# Substitutions in a minibinder against glutathione peroxidase

The target was glutathione peroxidase from Bacteroidota.

Target sequence: MKKSALLISILALFSSFTSKAQEKKAPAIEDFYALSFNTITGEKFDFKQLKGKKVLIVNTASKCGFTPQFKDLEELHKKFGNQLVVLGFPSNDFLNQDPGTNSEIQSFCELNYGVTFQMMEKSSVKGKNKSAVYQWLTDPSKNGWCKQEPSWNFNKYLIDENGNLLGHFGSKVKPLSEEIISLL

Starting binder sequence: SRRERHRRRVYGIRIPVRYVLETAYHDAKELREAVGDGGEFSEELDAILKILMEIMKIAQKIFDELEAL

Structure prediction before any mutation:
Amino acid sequence: MKKSALLISILALFSSFTSKAQEKKAPAIEDFYALSFNTITGEKFDFKQLKGKKVLIVNTASKCGFTPQFKDLEELHKKFGNQLVVLGFPSNDFLNQDPGTNSEIQSFCELNYGVTFQMMEKSSVKGKNKSAVYQWLTDPSKNGWCKQEPSWNFNKYLIDENGNLLGHFGSKVKPLSEEIISLL
Amino acid sequence: SRRERHRRRVYGIRIPVRYVLETAYHDAKELREAVGDGGEFSEELDAILKILMEIMKIAQKIFDELEAL
Repeated sequence: MKKSALLISILALFSSFTSKAQEKKAPAIEDFYALSFNTITGEKFDFKQLKGKKVLIVNTASKCGFTPQFKDLEELHKKFGNQLVVLGFPSNDFLNQDPGTNSEIQSFCELNYGVTFQMMEKSSVKGKNKSAVYQWLTDPSKNGWCKQEPSWNFNKYLIDENGNLLGHFGSKVKPLSEEIISLL
Repeated sequence: SRRERHRRRVYGIRIPVRYVLETAYHDAKELREAVGDGGEFSEELDAILKILMEIMKIAQKIFDELEAL
């Protein structure tokens, strides 16, 4: 009787642990590939073209202490380019650290960091005026689990090949870190 | 261009300073989140976060003015 109760208790604890772990990564509720956004040059970018590849979405700034991460993001783009799409989302939301025009931001990224991954039109990434992409990334009723807004510049969101959100990473998590690389 | 070379000089001075300040801010914020509301030193960490943010604002203003020169 006591051995059976202990076994039941251990199995209940294990089930609770596994249930909690799986709930963190619930699948998307709204279709990620239904999204679109303008590129930094003003052209429409349909997210349907992202099907079958992992996607790393990063909010960026040109005047931030983390701005050198553009170099590592470009390295990810070059190393994993056939299975990973990197999308840069410039924003002025954090301490006005990206005040330039889209053209100035594009020139900055190219000239200083050799960026060749897709840069998007400058937009808001937090608060009530955030873009539809960031509404999806930060609303569990859309993405399945994540409510985390970007805490600063160079926050990252990783989406799997099926349009499910895998993770959110803060500014200090470098693009080439094990935390990110292990999920690619 | 001459403007591009000026931006590179200002960039080389300010990025290390910004990196140190922003790293310190986010390290303190991580610790504050770990101790939680009413946790050990939570009020002191809140004060540190406010001070670091004001220092970052001052640094931003100085570097923006230097870039405009």

Every structure here, and every gain, loss or neutral effect, was computed rather than measured.

## 1. H26E+D27S

H26E+D27S was a predicted gain for binding. In the binder's first helix, His26 had rested against target Phe66, Trp152 and Lys172. Glu26 instead hydrogen-bonded to target Ser151, Asn155 and Ser171, and to the backbone of Ser171 and Lys172. Next door, Ser27 replaced the Asp27 salt bridge to target Lys172 with a hydrogen bond.

Binder Tyr25 and Lys29 also reached target Trp152 and Ser151, respectively, while binder Tyr11 lost its contacts. A carboxylate plausibly suited these donor-rich loops, though neither substitution was tested alone. Both were carried forward.

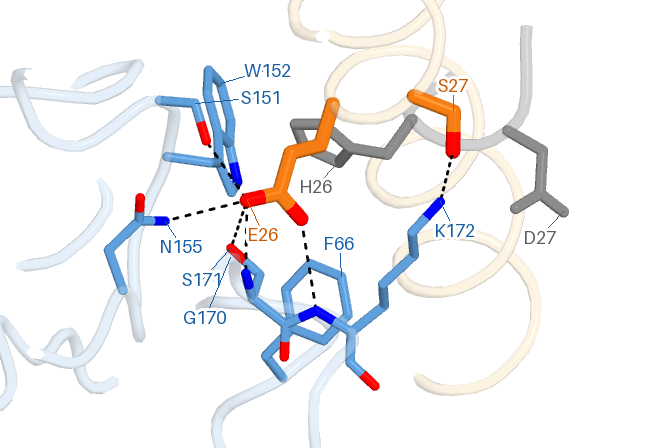
H26E+D27S near target Ser151, Ser171 and Lys172, with old side chains gray, new ones orange and target residues blue. In every panel, a dashed line is a polar contact in that particular model; a bond that most other predictions lack is treated as absent in the text.

## 2. K29H+E30Q

With K29H+E30Q in the binder, predicted binding held steady. His29 still lay against target Ser151 but lacked the lysine's backbone hydrogen bond, and Gln30 gave up the salt bridge to target Lys172. Either these first-helix contacts mattered little, or new ones, such as binder Met53 against target Leu95, compensated. The pair was not kept.

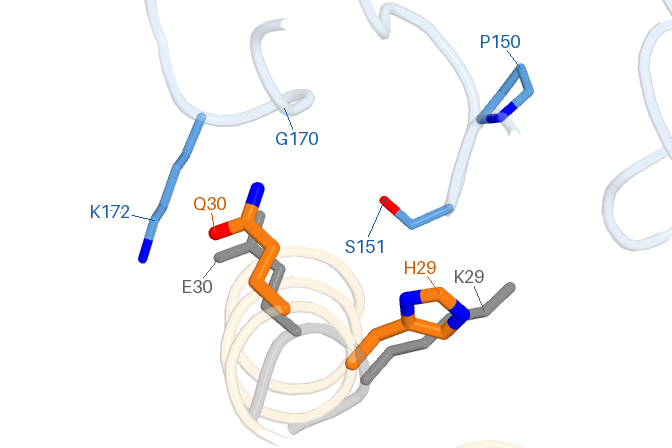
K29H+E30Q beside target Pro150, Ser151, Gly170 and Lys172.

## 3. Y19I+E22Y

Engineered into the best design so far, Y19I+E22Y greatly loosened predicted binding. Midway along the first helix, Tyr19 had covered target Gly65 and Phe66. Binder Glu22 had lain against target Phe66 and Trp152, hydrogen-bonding to Gln97 and the Gly65 backbone. The mutant could not be placed reliably and was dropped. A bulky, neutral ring probably could not stand in for that carboxylate, although losing Tyr19 may also have hurt.

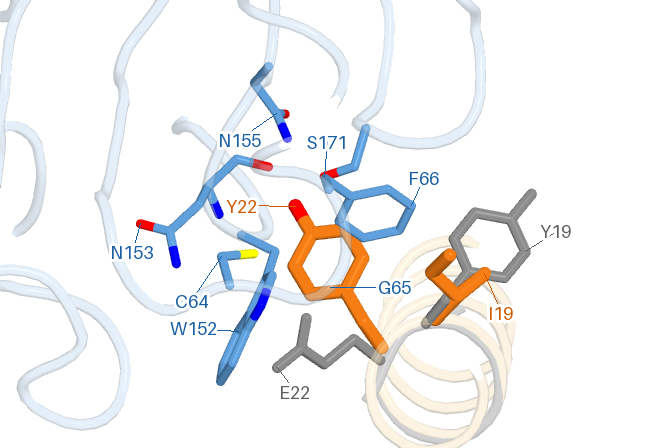
Y19I+E22Y laid onto the earlier design's pose, near target Gly65, Phe66 and Trp152.

## 4. Y25T+E33S

All told, the Y25T+E33S mutant was predicted to bind more weakly. Binder Tyr25 had leaned on target Trp152, and binder Glu33 had hydrogen-bonded to target Gln148. Neither replacement kept a lasting contact, presumably being too short to reach from the first helix. The cost could not be divided between them, and both original residues stayed.

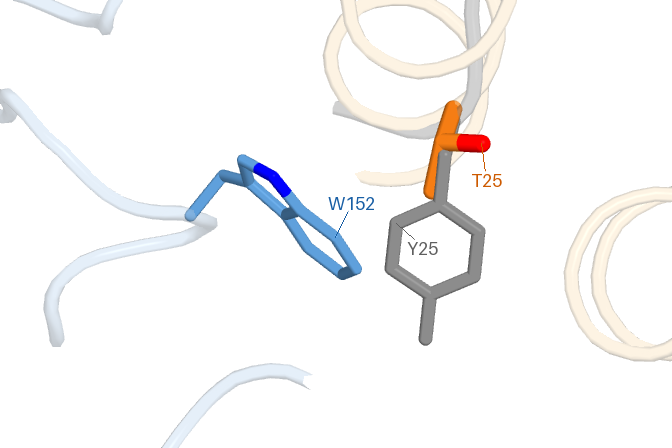
Y25T beside target Trp152, with the old binder laid onto the new pose.

## 5. K57R

K57R brought no change in predicted binding. From the second helix, arginine lay against target Leu95 just as lysine had. Both have a long aliphatic stem, which was probably all this contact used. Lys57 was retained.

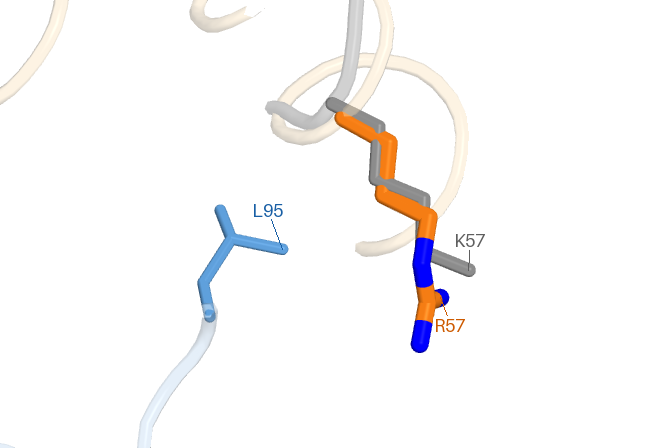
K57R beside target Leu95.

## 6. E22K+Q60V

E22K+Q60V was a large loss for predicted binding. Lysine reversed the charge at binder position 22 and could not accept hydrogen bonds as glutamate had. In the second helix, valine removed the Gln60 amide that had bonded to target Gln97 and the Leu95 backbone. No trustworthy pose emerged, so new contacts could not be read, but suspicion again fell on the loss of Glu22. The mutant was discarded.

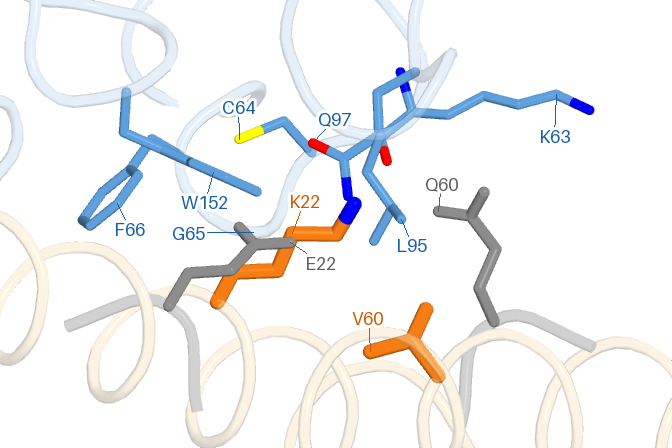
E22K+Q60V laid onto the earlier design's pose, near target Gly65, Leu95, Gln97 and Trp152.

## 7. R18M

With R18M in the binder, predicted binding improved greatly. Arg18, in the first helix, had pressed against target Lys63 and hydrogen-bonded to its backbone, whereas Met18 only grazed target Gly65 and Gln97. Meanwhile, binder Tyr11 settled against target Phe108 and bonded to Tyr113 and the Ser62 backbone.

Since methionine touched so little, the benefit may have come from removing a bulky positive group beside a target lysine, letting this end of the helix seat better. The mutant became the best design so far.

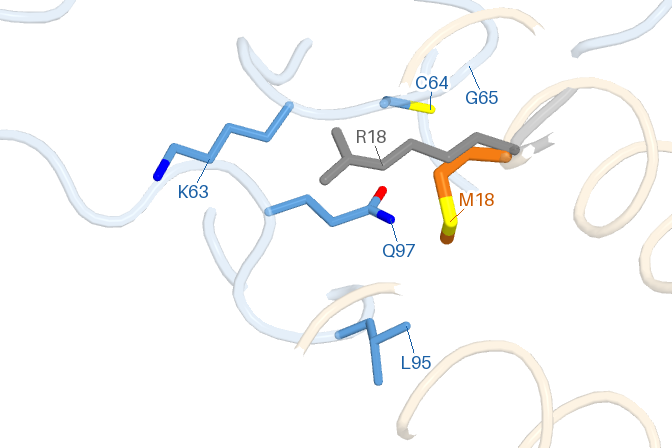
R18M among target Lys63, Cys64, Gly65 and Gln97.

## 8. E26D+K29T

Built into the best design so far, E26D+K29T preserved predicted binding. The shorter Asp26 left the hydrogen-bond network around target Ser151 and Ser171 and formed a salt bridge with Lys172. Binder Thr29 lost touch with the target, while binder Glu22 gained a hydrogen bond to target Trp152. This patch apparently accepted an acid in more than one arrangement. Neither substitution was adopted.

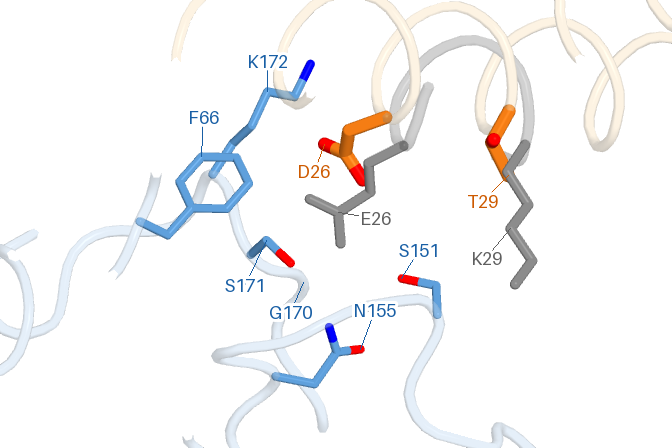
E26D+K29T near target Ser151, Asn155, Ser171 and Lys172.

## 9. Y11L+Q60L

Overall, the Y11L+Q60L mutant was predicted to bind no differently. Binder Leu11 still met target Phe108, and binder Leu60 lay against target Leu95 and Gln97, but the hydrogen bonds of the old side chains were gone. Nonpolar packing seemed an adequate substitute at these sites, unless opposing effects cancelled. The best design so far stood.

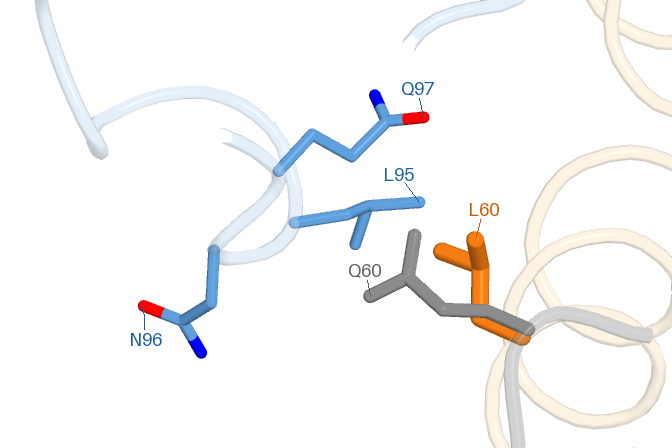
Q60L beside target Leu95, Asn96 and Gln97.

## 10. I15L+M53L

I15L+M53L made no difference to computed binding. Leu15 kept the first helix's contact with target Pro68. In the second helix, Leu53 stayed on target Trp152 and also reached Leu95. Exchanging hydrophobic residues of similar size appeared to be tolerated, and the pair was left behind.

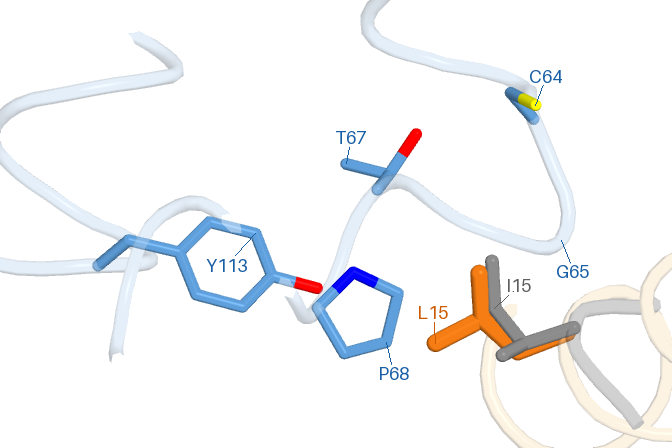
I15L near target Thr67, Pro68 and Tyr113.

## 11. S27D+D64N

S27D+D64N was binding-neutral in the prediction. Restoring binder Asp27 recovered the salt bridge to target Lys172, while Asn64 in the second helix lost the one to target Lys63. These changes may have offset each other, though the result also hinted that Ser27 had not driven the first mutant's gain. Neither was kept.

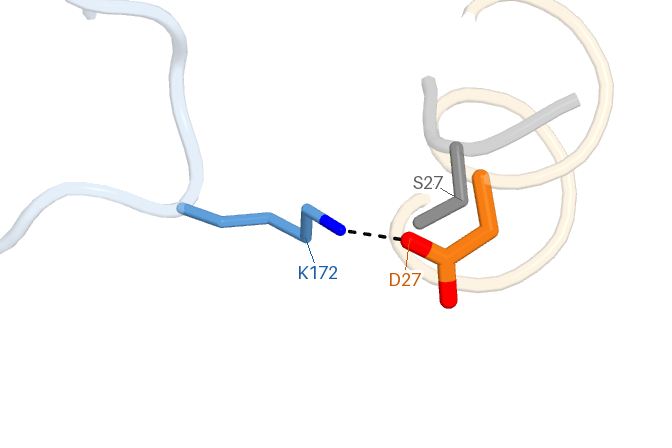
S27D beside target Lys172.

## 12. S27E+E30H

For S27E+E30H, the computed verdict on binding was no change. The salt bridge to target Lys172 passed from binder position 30 to Glu27, and binder His30 hydrogen-bonded to target Ser151. The flexible lysine could apparently take its partner from either turn of the helix. Ser27 and Glu30 remained in the design.

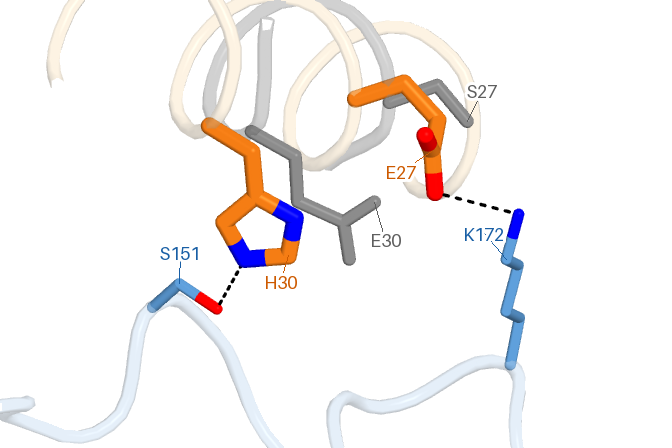
S27E+E30H beside target Ser151 and Lys172.

## 13. Y19L+E22R

Introduced into the best design so far, Y19L+E22R sharply weakened predicted binding. Leucine removed the ring that had covered target Gly65 and Phe66, and arginine put a long cation where binder Glu22 had bonded to target Gly65 and Gln97. Like the earlier mutants lacking Glu22, this one had no dependable pose and was rejected. That pattern implicated the glutamate, although each mutant carried a second substitution.

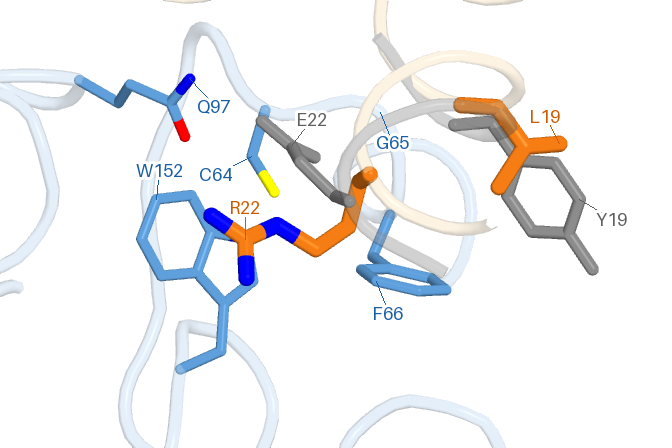
Y19L+E22R with target Gly65, Phe66, Gln97 and Trp152.

## 14. P16E+Q60M

Taken as a whole, the P16E+Q60M mutant was predicted to bind more strongly. Binder Met60 traded the glutamine's hydrogen bonds for packing across target Leu95 and Gln97, and binder Glu22 gained a hydrogen bond to target Trp152. Binder position 16 had no persistent target contact before or after, but replacing proline may have regularized the first helix. The contacts did not establish which substitution helped, and both were carried forward.

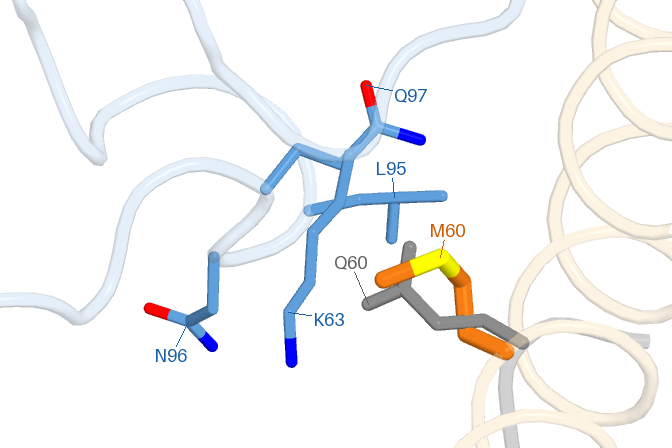
Q60M near target Lys63, Leu95 and Gln97.

## 15. Y19F+M60Q

Y19F+M60Q left modelled binding unchanged. Binder Phe19 covered target Gly65 and Phe66 as tyrosine had, suggesting that the hydroxyl was dispensable. Binder Gln60 regained its hydrogen bonds to target Leu95 and Gln97. That this reversal cost nothing evident pointed toward P16E in the previous gain, though Y19F could have masked a loss. Tyr19 and Met60 stayed.

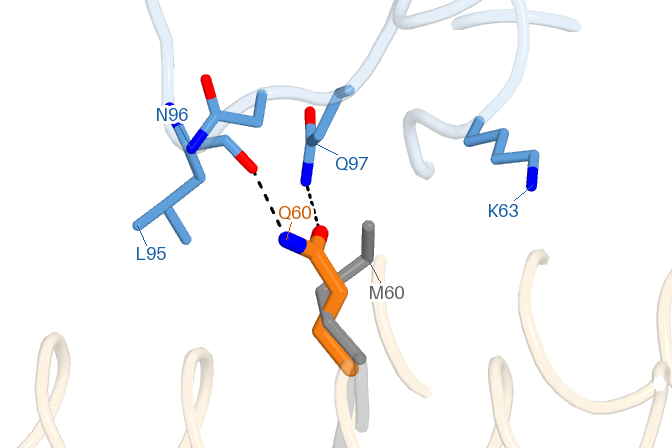
M60Q near target Leu95, Asn96 and Gln97.

## 16. E67F

E67F was a heavy predicted loss for binding. Near the end of the second helix, Glu67 had only brushed target Lys63, and Phe67 found no stable partner. Farther off, binder Tyr11 left target Phe108, and binder Glu26 left target Trp152. The local contacts did not explain so large an effect. Lost long-range attraction or an exposed ring may have shifted the binder, and the substitution was dropped.

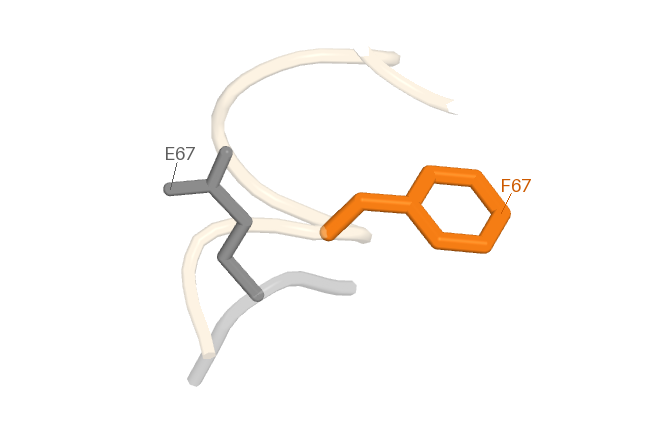
E67F with the old binder laid onto the new pose and no target residue near enough to draw.

## 17. R14A+Y25V

With R14A+Y25V in the binder, predicted binding worsened greatly. Ala14 removed a positive charge near target Lys63, but also the arginine's packing against it. Binder Val25 still touched target Trp152, while binder Tyr11 lost target Ser62 and Phe108. Any electrostatic relief was perhaps outweighed by smaller contact surfaces and by valine's poor fit in a helix. The pair was not kept.

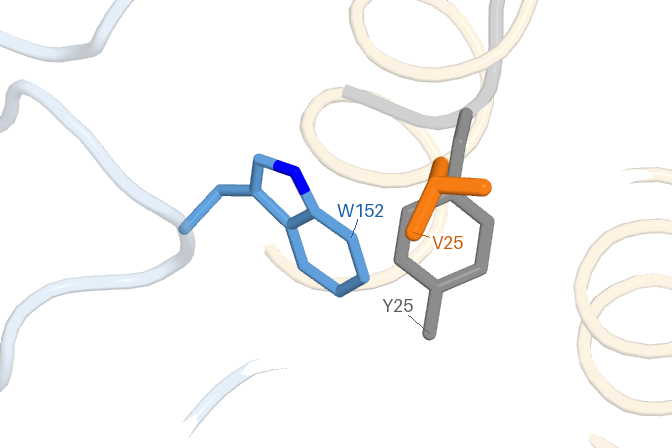
Y25V beside target Trp152.

## 18. Y11I+E26Y

Placed in the best design so far, Y11I+E26Y severely loosened predicted binding. Binder Ile11 lost target Ser62 and Phe108, whereas leucine had earlier held on to Phe108. Binder Tyr26 rested against target Ser151 and Lys172, but without the glutamate's charge or its hydrogen bond to Ser151. Either change could have been responsible, and neither was adopted.

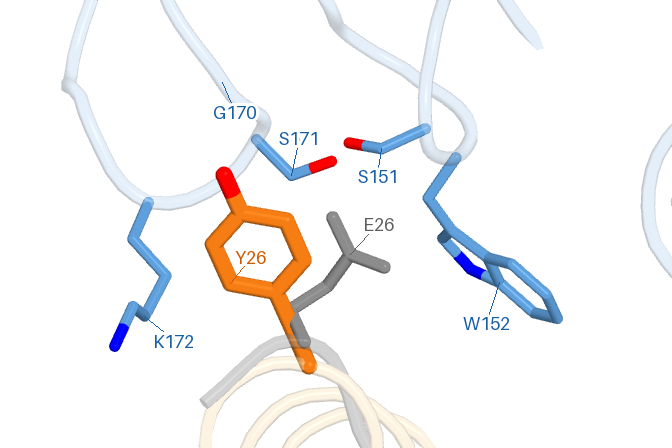
E26Y near target Ser151, Trp152 and Lys172.

## The final design and what the target favored

The best design overall was mutant 14, carrying P16E+R18M+H26E+D27S+Q60M. It was predicted to bind far better than the starting design, with a confidently modelled interface.

Final binder sequence: SRRERHRRRVYGIRIEVMYVLETAYESAKELREAVGDGGEFSEELDAILKILMEIMKIAMKIFDELEAL

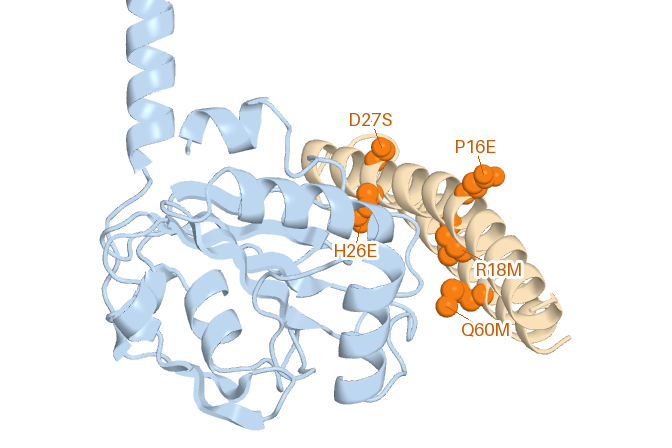
The final complex, with the target pale blue, the binder pale orange and side chains that differ from the start as orange spheres.

The predictions favored a first helix centered on Glu22, hydrogen-bonded to the target's Gly65 backbone, Gln97 and Trp152. Around it they favored aromatic rings at binder position 19, over target Gly65 and Phe66, and at 25, against target Trp152. An acid suited binder position 26, near target Ser151 and Lys172, and tyrosine or leucine at 11 reached target Phe108. Methionine in place of arginine at binder position 18 was the only gain traced to a single substitution.

The second helix lay against target Trp152 and Leu95, accepting methionine or leucine at binder position 53, lysine or arginine at 57, and methionine, leucine or glutamine at 60. In the first helix, positions 27, 29 and 30 tolerated several polar residues, and the proline at 16 may have been worth removing.

The predictions argued against replacing binder Glu67 with phenylalanine. On the evidence of paired substitutions, they also disfavored a basic or aromatic residue at binder position 22, tyrosine at 26, alanine at 14, and beta-branched side chains in place of the tyrosines at 11 and 25.